The target was a DUF3224 domain-containing protein from Actinomycetota.

Target sequence: MGSGTMTTLEWQETTWDGRPAADVAAPKMTVAADTATVAGEIEGEVADRWLMTYAADGTARFVGLSTVTGTVAGRTGTFVLRHTGRYDAEGLHTDFTVVAGSGTGELAGIGGDGGLAHTGIEGEPTRYTFDPRFT

Starting nanobody, numbered sequentially along the chain: QVQLQESGGGLVQPGGSLRLSCAASGSVSFIQGMGWYRQAPGKQREQVATIYRNGATKYADSVKGRFTISRDNAKNTVYLQMNSLKPEDTAVYYCNAVVWRGPNRFEDSWGQGTQVTVSS

Backbone model:
């Protein structure tokens, strides 16, 4: 099991009816797209797409897919992660798994699971855990 | 957007007390934590006290036992009770909020700062 950090570079988010998400108060449903860099167990870049639902009570739930381009355990290629997560009073809680069959290059056959978390401390990055499996 | 308004700073003698307030407005439902930082002239800004959405708190070692952070959720306001003040506590005190913005994003909002001066 390994870990690392994720740093978001660009973020765009709109409601399902096309308004900028920042202009609409919860409750709302949005789509978001972002890019990020990852370091640690994974060295590379991600491109993410999210479907979000925000509740008026300050909670949210979301699903997403990530395309990862980079290196894991010395193997270079691409793969896809599928995410399920929520935000609540305890903070960010996200699990992900590698989409079976998505690996390319030296990452063909990659599997595994992990998650995202953030401490809530000013200036600290989002952290991930990842337990890759190779076949 | 989250806006933060500090109040309660001022001039006080050593050993005295002050209570700082920070009221949050705007998109407050996704605040993960709020707290106080301070910056003395020529020094880096340092964390003083933080209260998280789940109620946990964190204090700098230099203020433990003297300062208490608390929160009134109905008013979206945090308070810093500052007792046994020392000249070394002289600084501009800034309110900060860490706001969740997405599955891999947290952002900071900062207040304008309020001056606390401890001198005889």
């Amino acid at each position: 099991m390994g870990s690392g950090t994720m740093t978001t570079l660009e973020w765009q988010e709109t409601t399902w009816d096309g308004r900028p998400a920042a202009d609409v108060a919860a409750p709302k449903m949005t789509v978001a797209a972002d890019t990020a860099t990852v370091a640690g167990e994974i060295e590379g870049e991600v491109a993410d797409r999210w479907l979000m639902t925000y509740a008026a009570d300050g909670t949210a739930r979301f699903v997403g897919l990530s395309t990862v381009t980079g290196t894991v355990a010395g193997r270079t290629g691409t793969f896809v992660l599928r995410h399920t997560g929520r935000y609540d009073a305890e903070g960010l809680h996200t699990d992900f798994t590698v989409v079976a069959g998505s690996g390319t290059g030296e990452l063909a056959g990659i599997g595994g699971d992990g998650g995202l978390a953030h401490t809530g401390i000013e200036g600290e990055p989002t952290r991930y855990t990842f337990d890759p499996r190779f076949t | 957007q989250v806006q933060l308004q500090e109040s309660g700073g001022g001039l006080v003698q050593p050993g005295g007390s002050l209570r700082l307030s920070c009221a949050a407005s705007g998109s407050v439902s996704f605040i993960q934590g709020m707290g106080w930082y301070r910056q003395a002239p020529g020094k880096q800004r340092e964390q003083v006290a933080t209260i998280y959405r789940n109620g946990a708190t964190k204090y700098a070692d230099s203020v433990k036992g003297r300062f208490t952070i608390s929160r009134d959720n109905a008013k979206n306001t945090v308070y810093l009770q500052m007792n046994s003040l020392k000249p070394e506590d002289t600084a501009v005190y800034y309110c900060n909020a860490v706001v969740w913005r997405g599955p891999n994003r947290f952002e900071d909002s900062w207040g304008q700062g309020t001056q606390v001066t401890v001198s005889s």

All structures and binding effects described here came from computation, not from measurement.

The substitution S29R replaced a CDR1 serine that only grazed target G58. It left predicted binding essentially unchanged and was not kept. R29 hydrogen-bonded to the backbone of target A56, but binder F30 lost contact with target T59, so gain and loss may have cancelled.

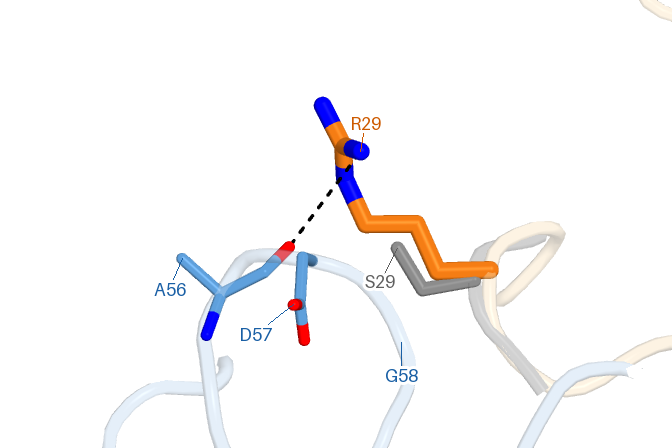
S29R near target A56, D57 and G58, with the old side chain gray, the new one orange and target residues blue. Only one of the repeated predictions is pictured each time, with dashes for its possible hydrogen bonds; only those that persist from model to model count as bonds in the text.

Y52W/G102L changed a CDR2 tyrosine resting on target G120 and a CDR3 glycine that brushed target W11. Judged against the running best, still the starting design, the mutant's predicted hold was far looser. It docked differently, with L102 against target W11, Y87 and L92 and W52 lacking a stable partner. Leucine may have crowded or stiffened the loop, although neither substitution was tested alone.

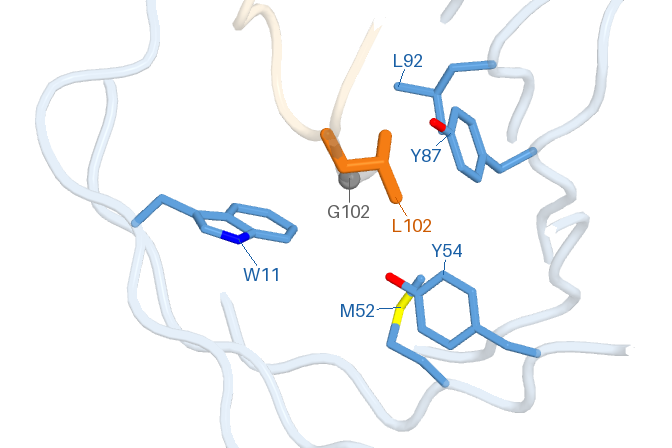
G102L near target W11, Y87 and L92.

V98D put an acid in place of a CDR3 valine lying against target G120 and E122. When it was introduced, modelled binding held steady, and valine was retained. D98 still met target G120 and hydrogen-bonded to H118, but lost contact with E122, whose like charge possibly offset the new bond.

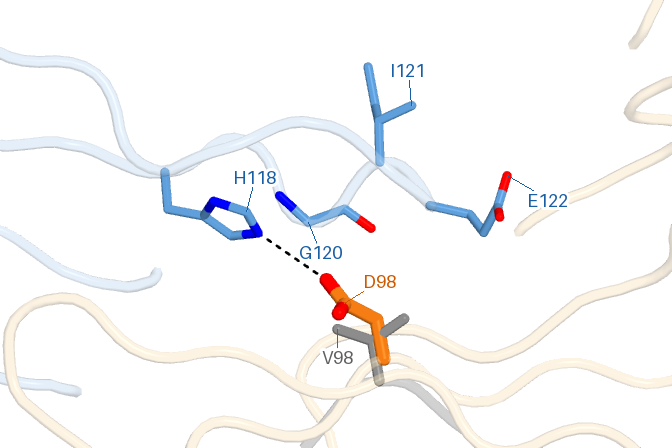
V98D near target H118, G120 and E122.

S29A/D108G altered the serine beside target G58 and a CDR3 aspartate pressed against the similarly charged target E122. The computed result was better, and the mutant became the running best. A29 and G108 made only marginal contacts, while binder N96 gained a hydrogen bond to target E122. Relief of charge repulsion was a plausible cause, though a contribution from A29 could not be excluded.

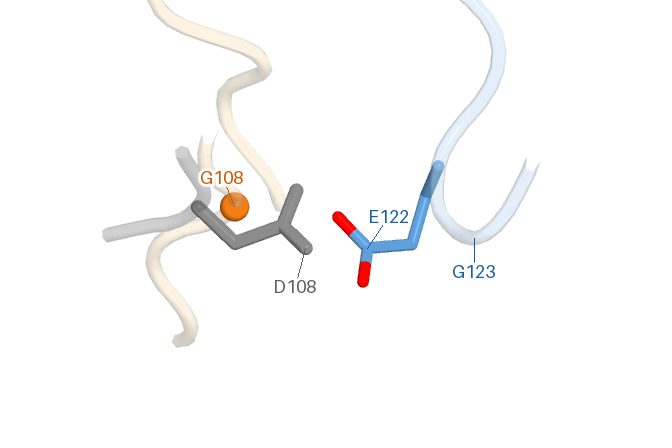
D108G beside target E122 and G123.

F30L/N104G changed two loops. In CDR1, F30 had touched target A26, Y54, G58, T59 and Y87. In CDR3, N104 had touched target M6, hydrogen-bonding to T8, D34 and D48 through its side chain and to T8 and T126 through its backbone. The pair greatly weakened predicted binding. L30 retained target G58 and Y87, adding a backbone hydrogen bond to the latter, but G104 kept none of the asparagine's bonds. Losses of polar pairing and aromatic packing could both have mattered.

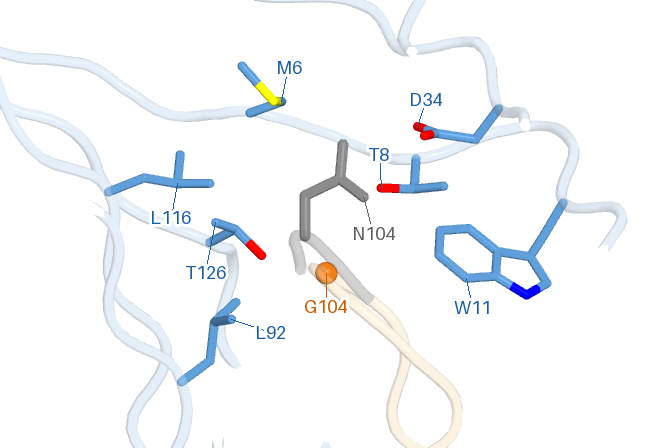
N104G near target M6, T8, D34 and T126.

R105K/F106G replaced adjacent CDR3 residues, an arginine on target W11 and a phenylalanine against target Y87, L92 and H118. The modelled hold was looser than that of the running best. K105 still reached W11, but G106 only skimmed target H118 and the loop beyond it. The binder shifted, and its F30 lost target A26, Y54 and G58, suggesting that the missing ring had helped to seat it.

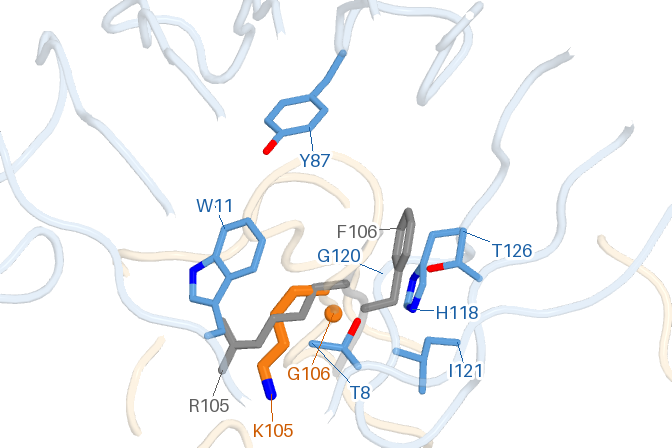
R105K/F106G near target W11, Y87 and H118.

P103V/R105D changed the same arginine and a CDR3 proline nestled among target W11, W50, M52 and F62. With these substitutions, predicted binding declined sharply. The mutant could not be placed reliably on the target, so its contacts were unknown. Losing proline's rigid ring may have disturbed the loop, as may adding an acid near an already acidic surface.

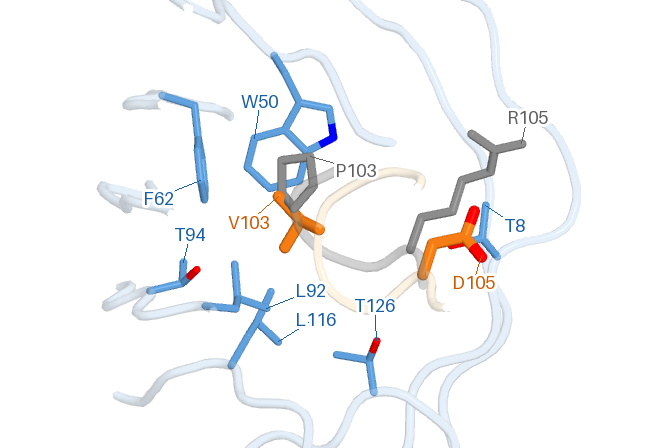
P103V/R105D laid onto the earlier design's pose, near target T8, W50 and F62.

W100I/R105W removed a CDR3 tryptophan that lay against target M52, Y54, A60, F62, Y87 and L92, and replaced the arginine on target W11. The prediction was far worse. No dependable binding mode emerged to explain it, but isoleucine was probably too small to cover this hydrophobic patch, and the bulk of W105 may have added to the cost.

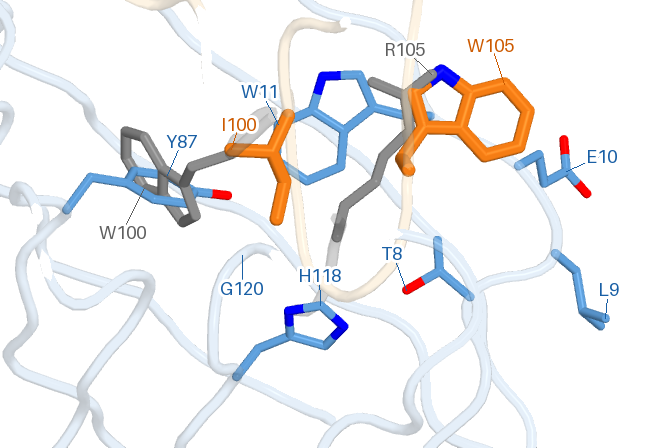
W100I/R105W with target W11, Y87 and H118.

F30L/N104L put leucines in place of the phenylalanine by target Y54 and Y87 and the asparagine bonded to target T8, D34 and D48. It weakened computed binding. L30 again lost target A26 and Y54. L104 made no side-chain hydrogen bonds, but lay against target M6 and L116 and kept the backbone bond to T126, perhaps explaining why the penalty was smaller than with F30L/N104G.

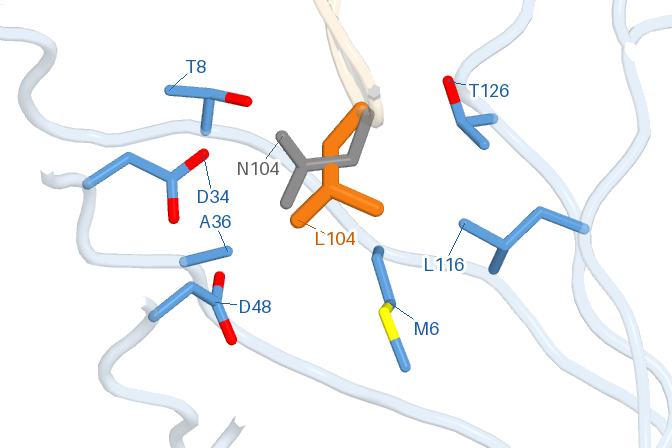
N104L near target M6, D34, D48, L116 and T126.

Y52S/P103L shortened the tyrosine on target G120 and replaced the proline among target W11, W50, M52 and F62. Against the running best, the predicted hold was much looser. S52 found no lasting contact, and L103 kept only W11 of the proline's partners, while reaching target L92 and forming a backbone hydrogen bond to H118. Binder W100 and N104 lost target M52 and M6, respectively, consistent with proline having organized the loop.

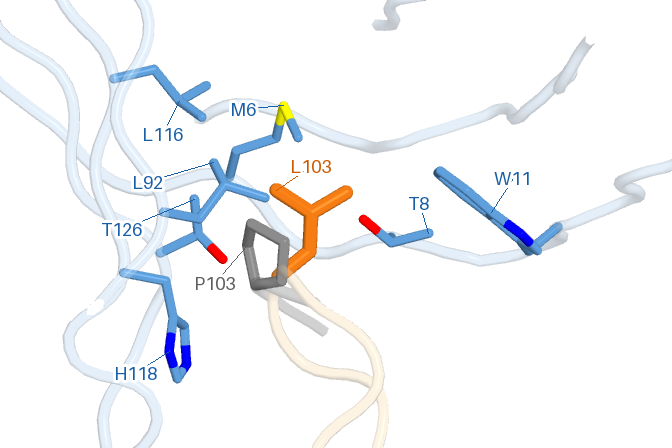
P103L near target W11, L92 and H118, with the old binder laid onto the new pose.

W100R/F106Y changed the tryptophan on the hydrophobic patch around target M52 and F62, and the phenylalanine against target Y87, L92 and H118. When both were introduced, modelled binding fell steeply. In a shifted pose, R100 touched only target Y87 and the G58 backbone, while Y106 hydrogen-bonded to target Y87 and H118. A flexible, charged side chain was probably a poor replacement for the broad indole ring.

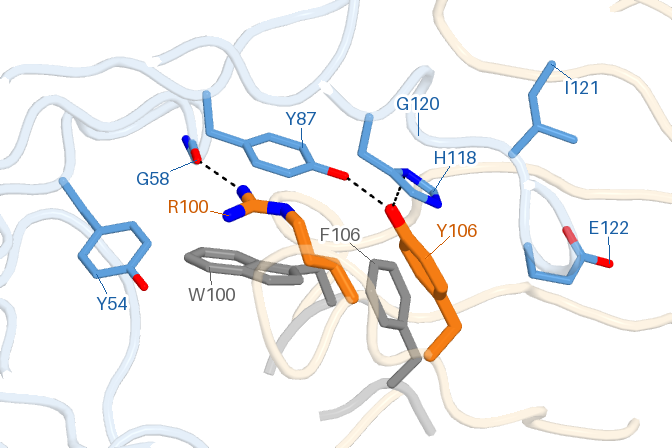
W100R/F106Y near target G58, Y87 and H118, with the old binder laid onto the new pose.

Y52W/F106Y enlarged the aromatic residue on target G120 and added a hydroxyl to the one against target Y87, L92 and H118. The prediction was better, and both substitutions joined S29A/D108G in the running best. W52 hydrogen-bonded to the backbone of target T119 and rested on I121, whereas Y106 kept only H118. Closer engagement of this target loop may have helped, though neither substitution was isolated. The result pointed to G102L and W100R as the likelier causes of the earlier losses involving these two.

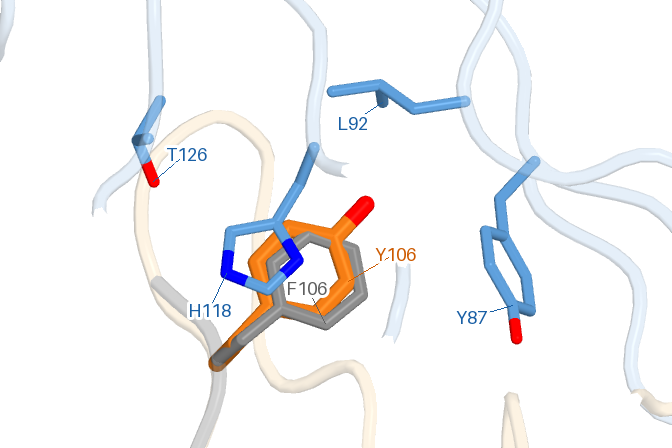
F106Y near target Y87, L92 and H118.

W52N exchanged the new tryptophan, in contact with target T119 and I121, for a small polar residue. It strengthened predicted binding and was carried forward. N52 scarcely reached T119, but elsewhere binder T50 met target I121, binder R53 met target Y87 and binder A29 settled on target G58. Removing bulk may have let CDR2 sit more comfortably, yet other hydrogen bonds were lost, and the contacts did not fully explain the gain.

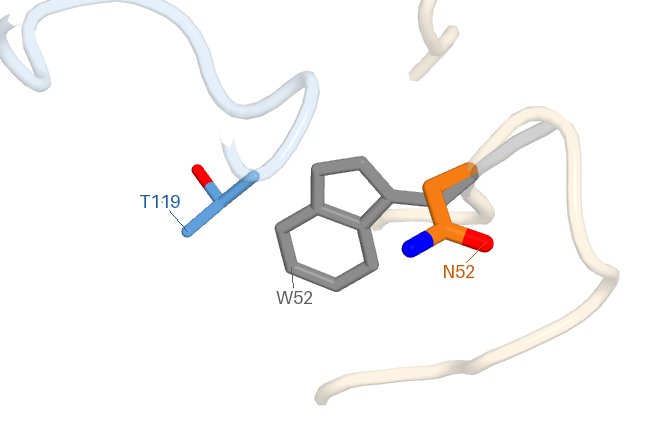
W52N beside target T119, with the old binder laid onto the new pose.

F30R replaced the CDR1 ring lying across target Y54, G58, T59 and Y87. The modelled hold was neither firmer nor looser, and phenylalanine stayed. R30 kept contact with target Y87 and hydrogen-bonded to the G58 backbone, which may have compensated for the lost packing.

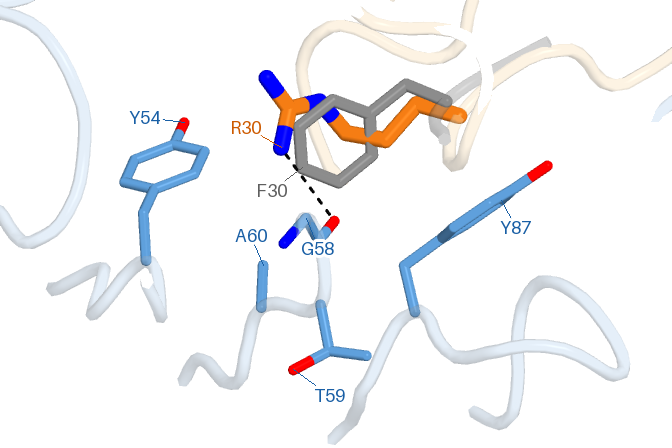
F30R near target Y54, G58, T59 and Y87.

F30V/V98Y shrank that same phenylalanine and enlarged the valine against target G120, I121 and E122. With the pair in place, predicted binding declined greatly. V30 lost target Y54, Y98 added target H118, and binder N104 lost its backbone bond to target T126. Tyrosine may have displaced CDR3, but its effect could not be separated from the reduced CDR1 packing.

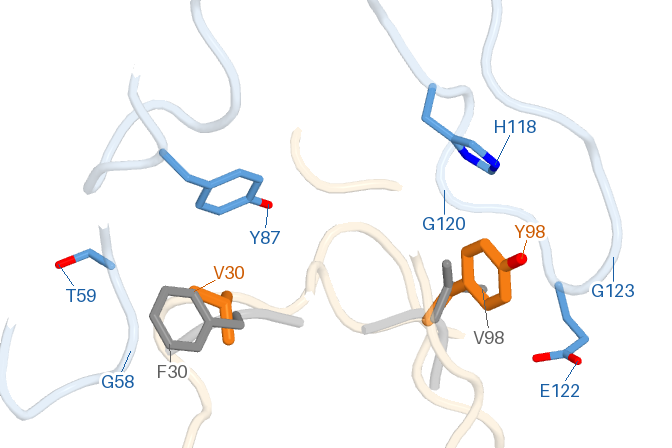
F30V/V98Y near target G58, Y87, H118 and E122.

The best design overall carried S29A/Y52N/F106Y/D108G. Its interface was modelled with confidence, and it was predicted to bind far better than the starting nanobody.

Final sequence: QVQLQESGGGLVQPGGSLRLSCAASGSVAFIQGMGWYRQAPGKQREQVATINRNGATKYADSVKGRFTISRDNAKNTVYLQMNSLKPEDTAVYYCNAVVWRGPNRYEGSWGQGTQVTVSS

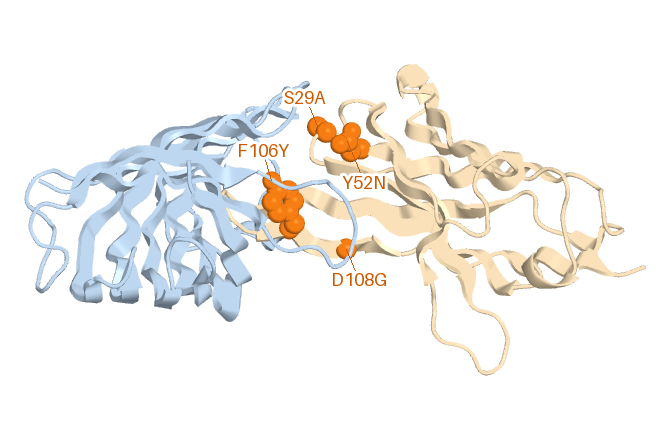
The final complex, with the target pale blue, the binder pale orange and side chains that differ from the start as orange spheres.

The predictions favored an interface carried by binder CDR3: a large aromatic at 100 and proline at 103 on the hydrophobic surface around target M52 and F62, asparagine at 104 to pair with target T8, D34 and D48, and an aromatic at 106 against target H118. These preferences were inferred from double substitutions. Around target E122, they favored a compact residue at binder 98, a hydrogen-bond donor at 96 and glycine over aspartate at 108, the last tested only with S29A.

Outside CDR3, asparagine was preferred to tryptophan at binder 52, position 29 was tolerant, and position 30 accepted phenylalanine or arginine against target G58 and Y87. The predictions disfavored mutants that replaced binder W100, P103 or N104, removed the ring at 106, added bulk at 98 or 102, or carried a smaller aliphatic residue at 30.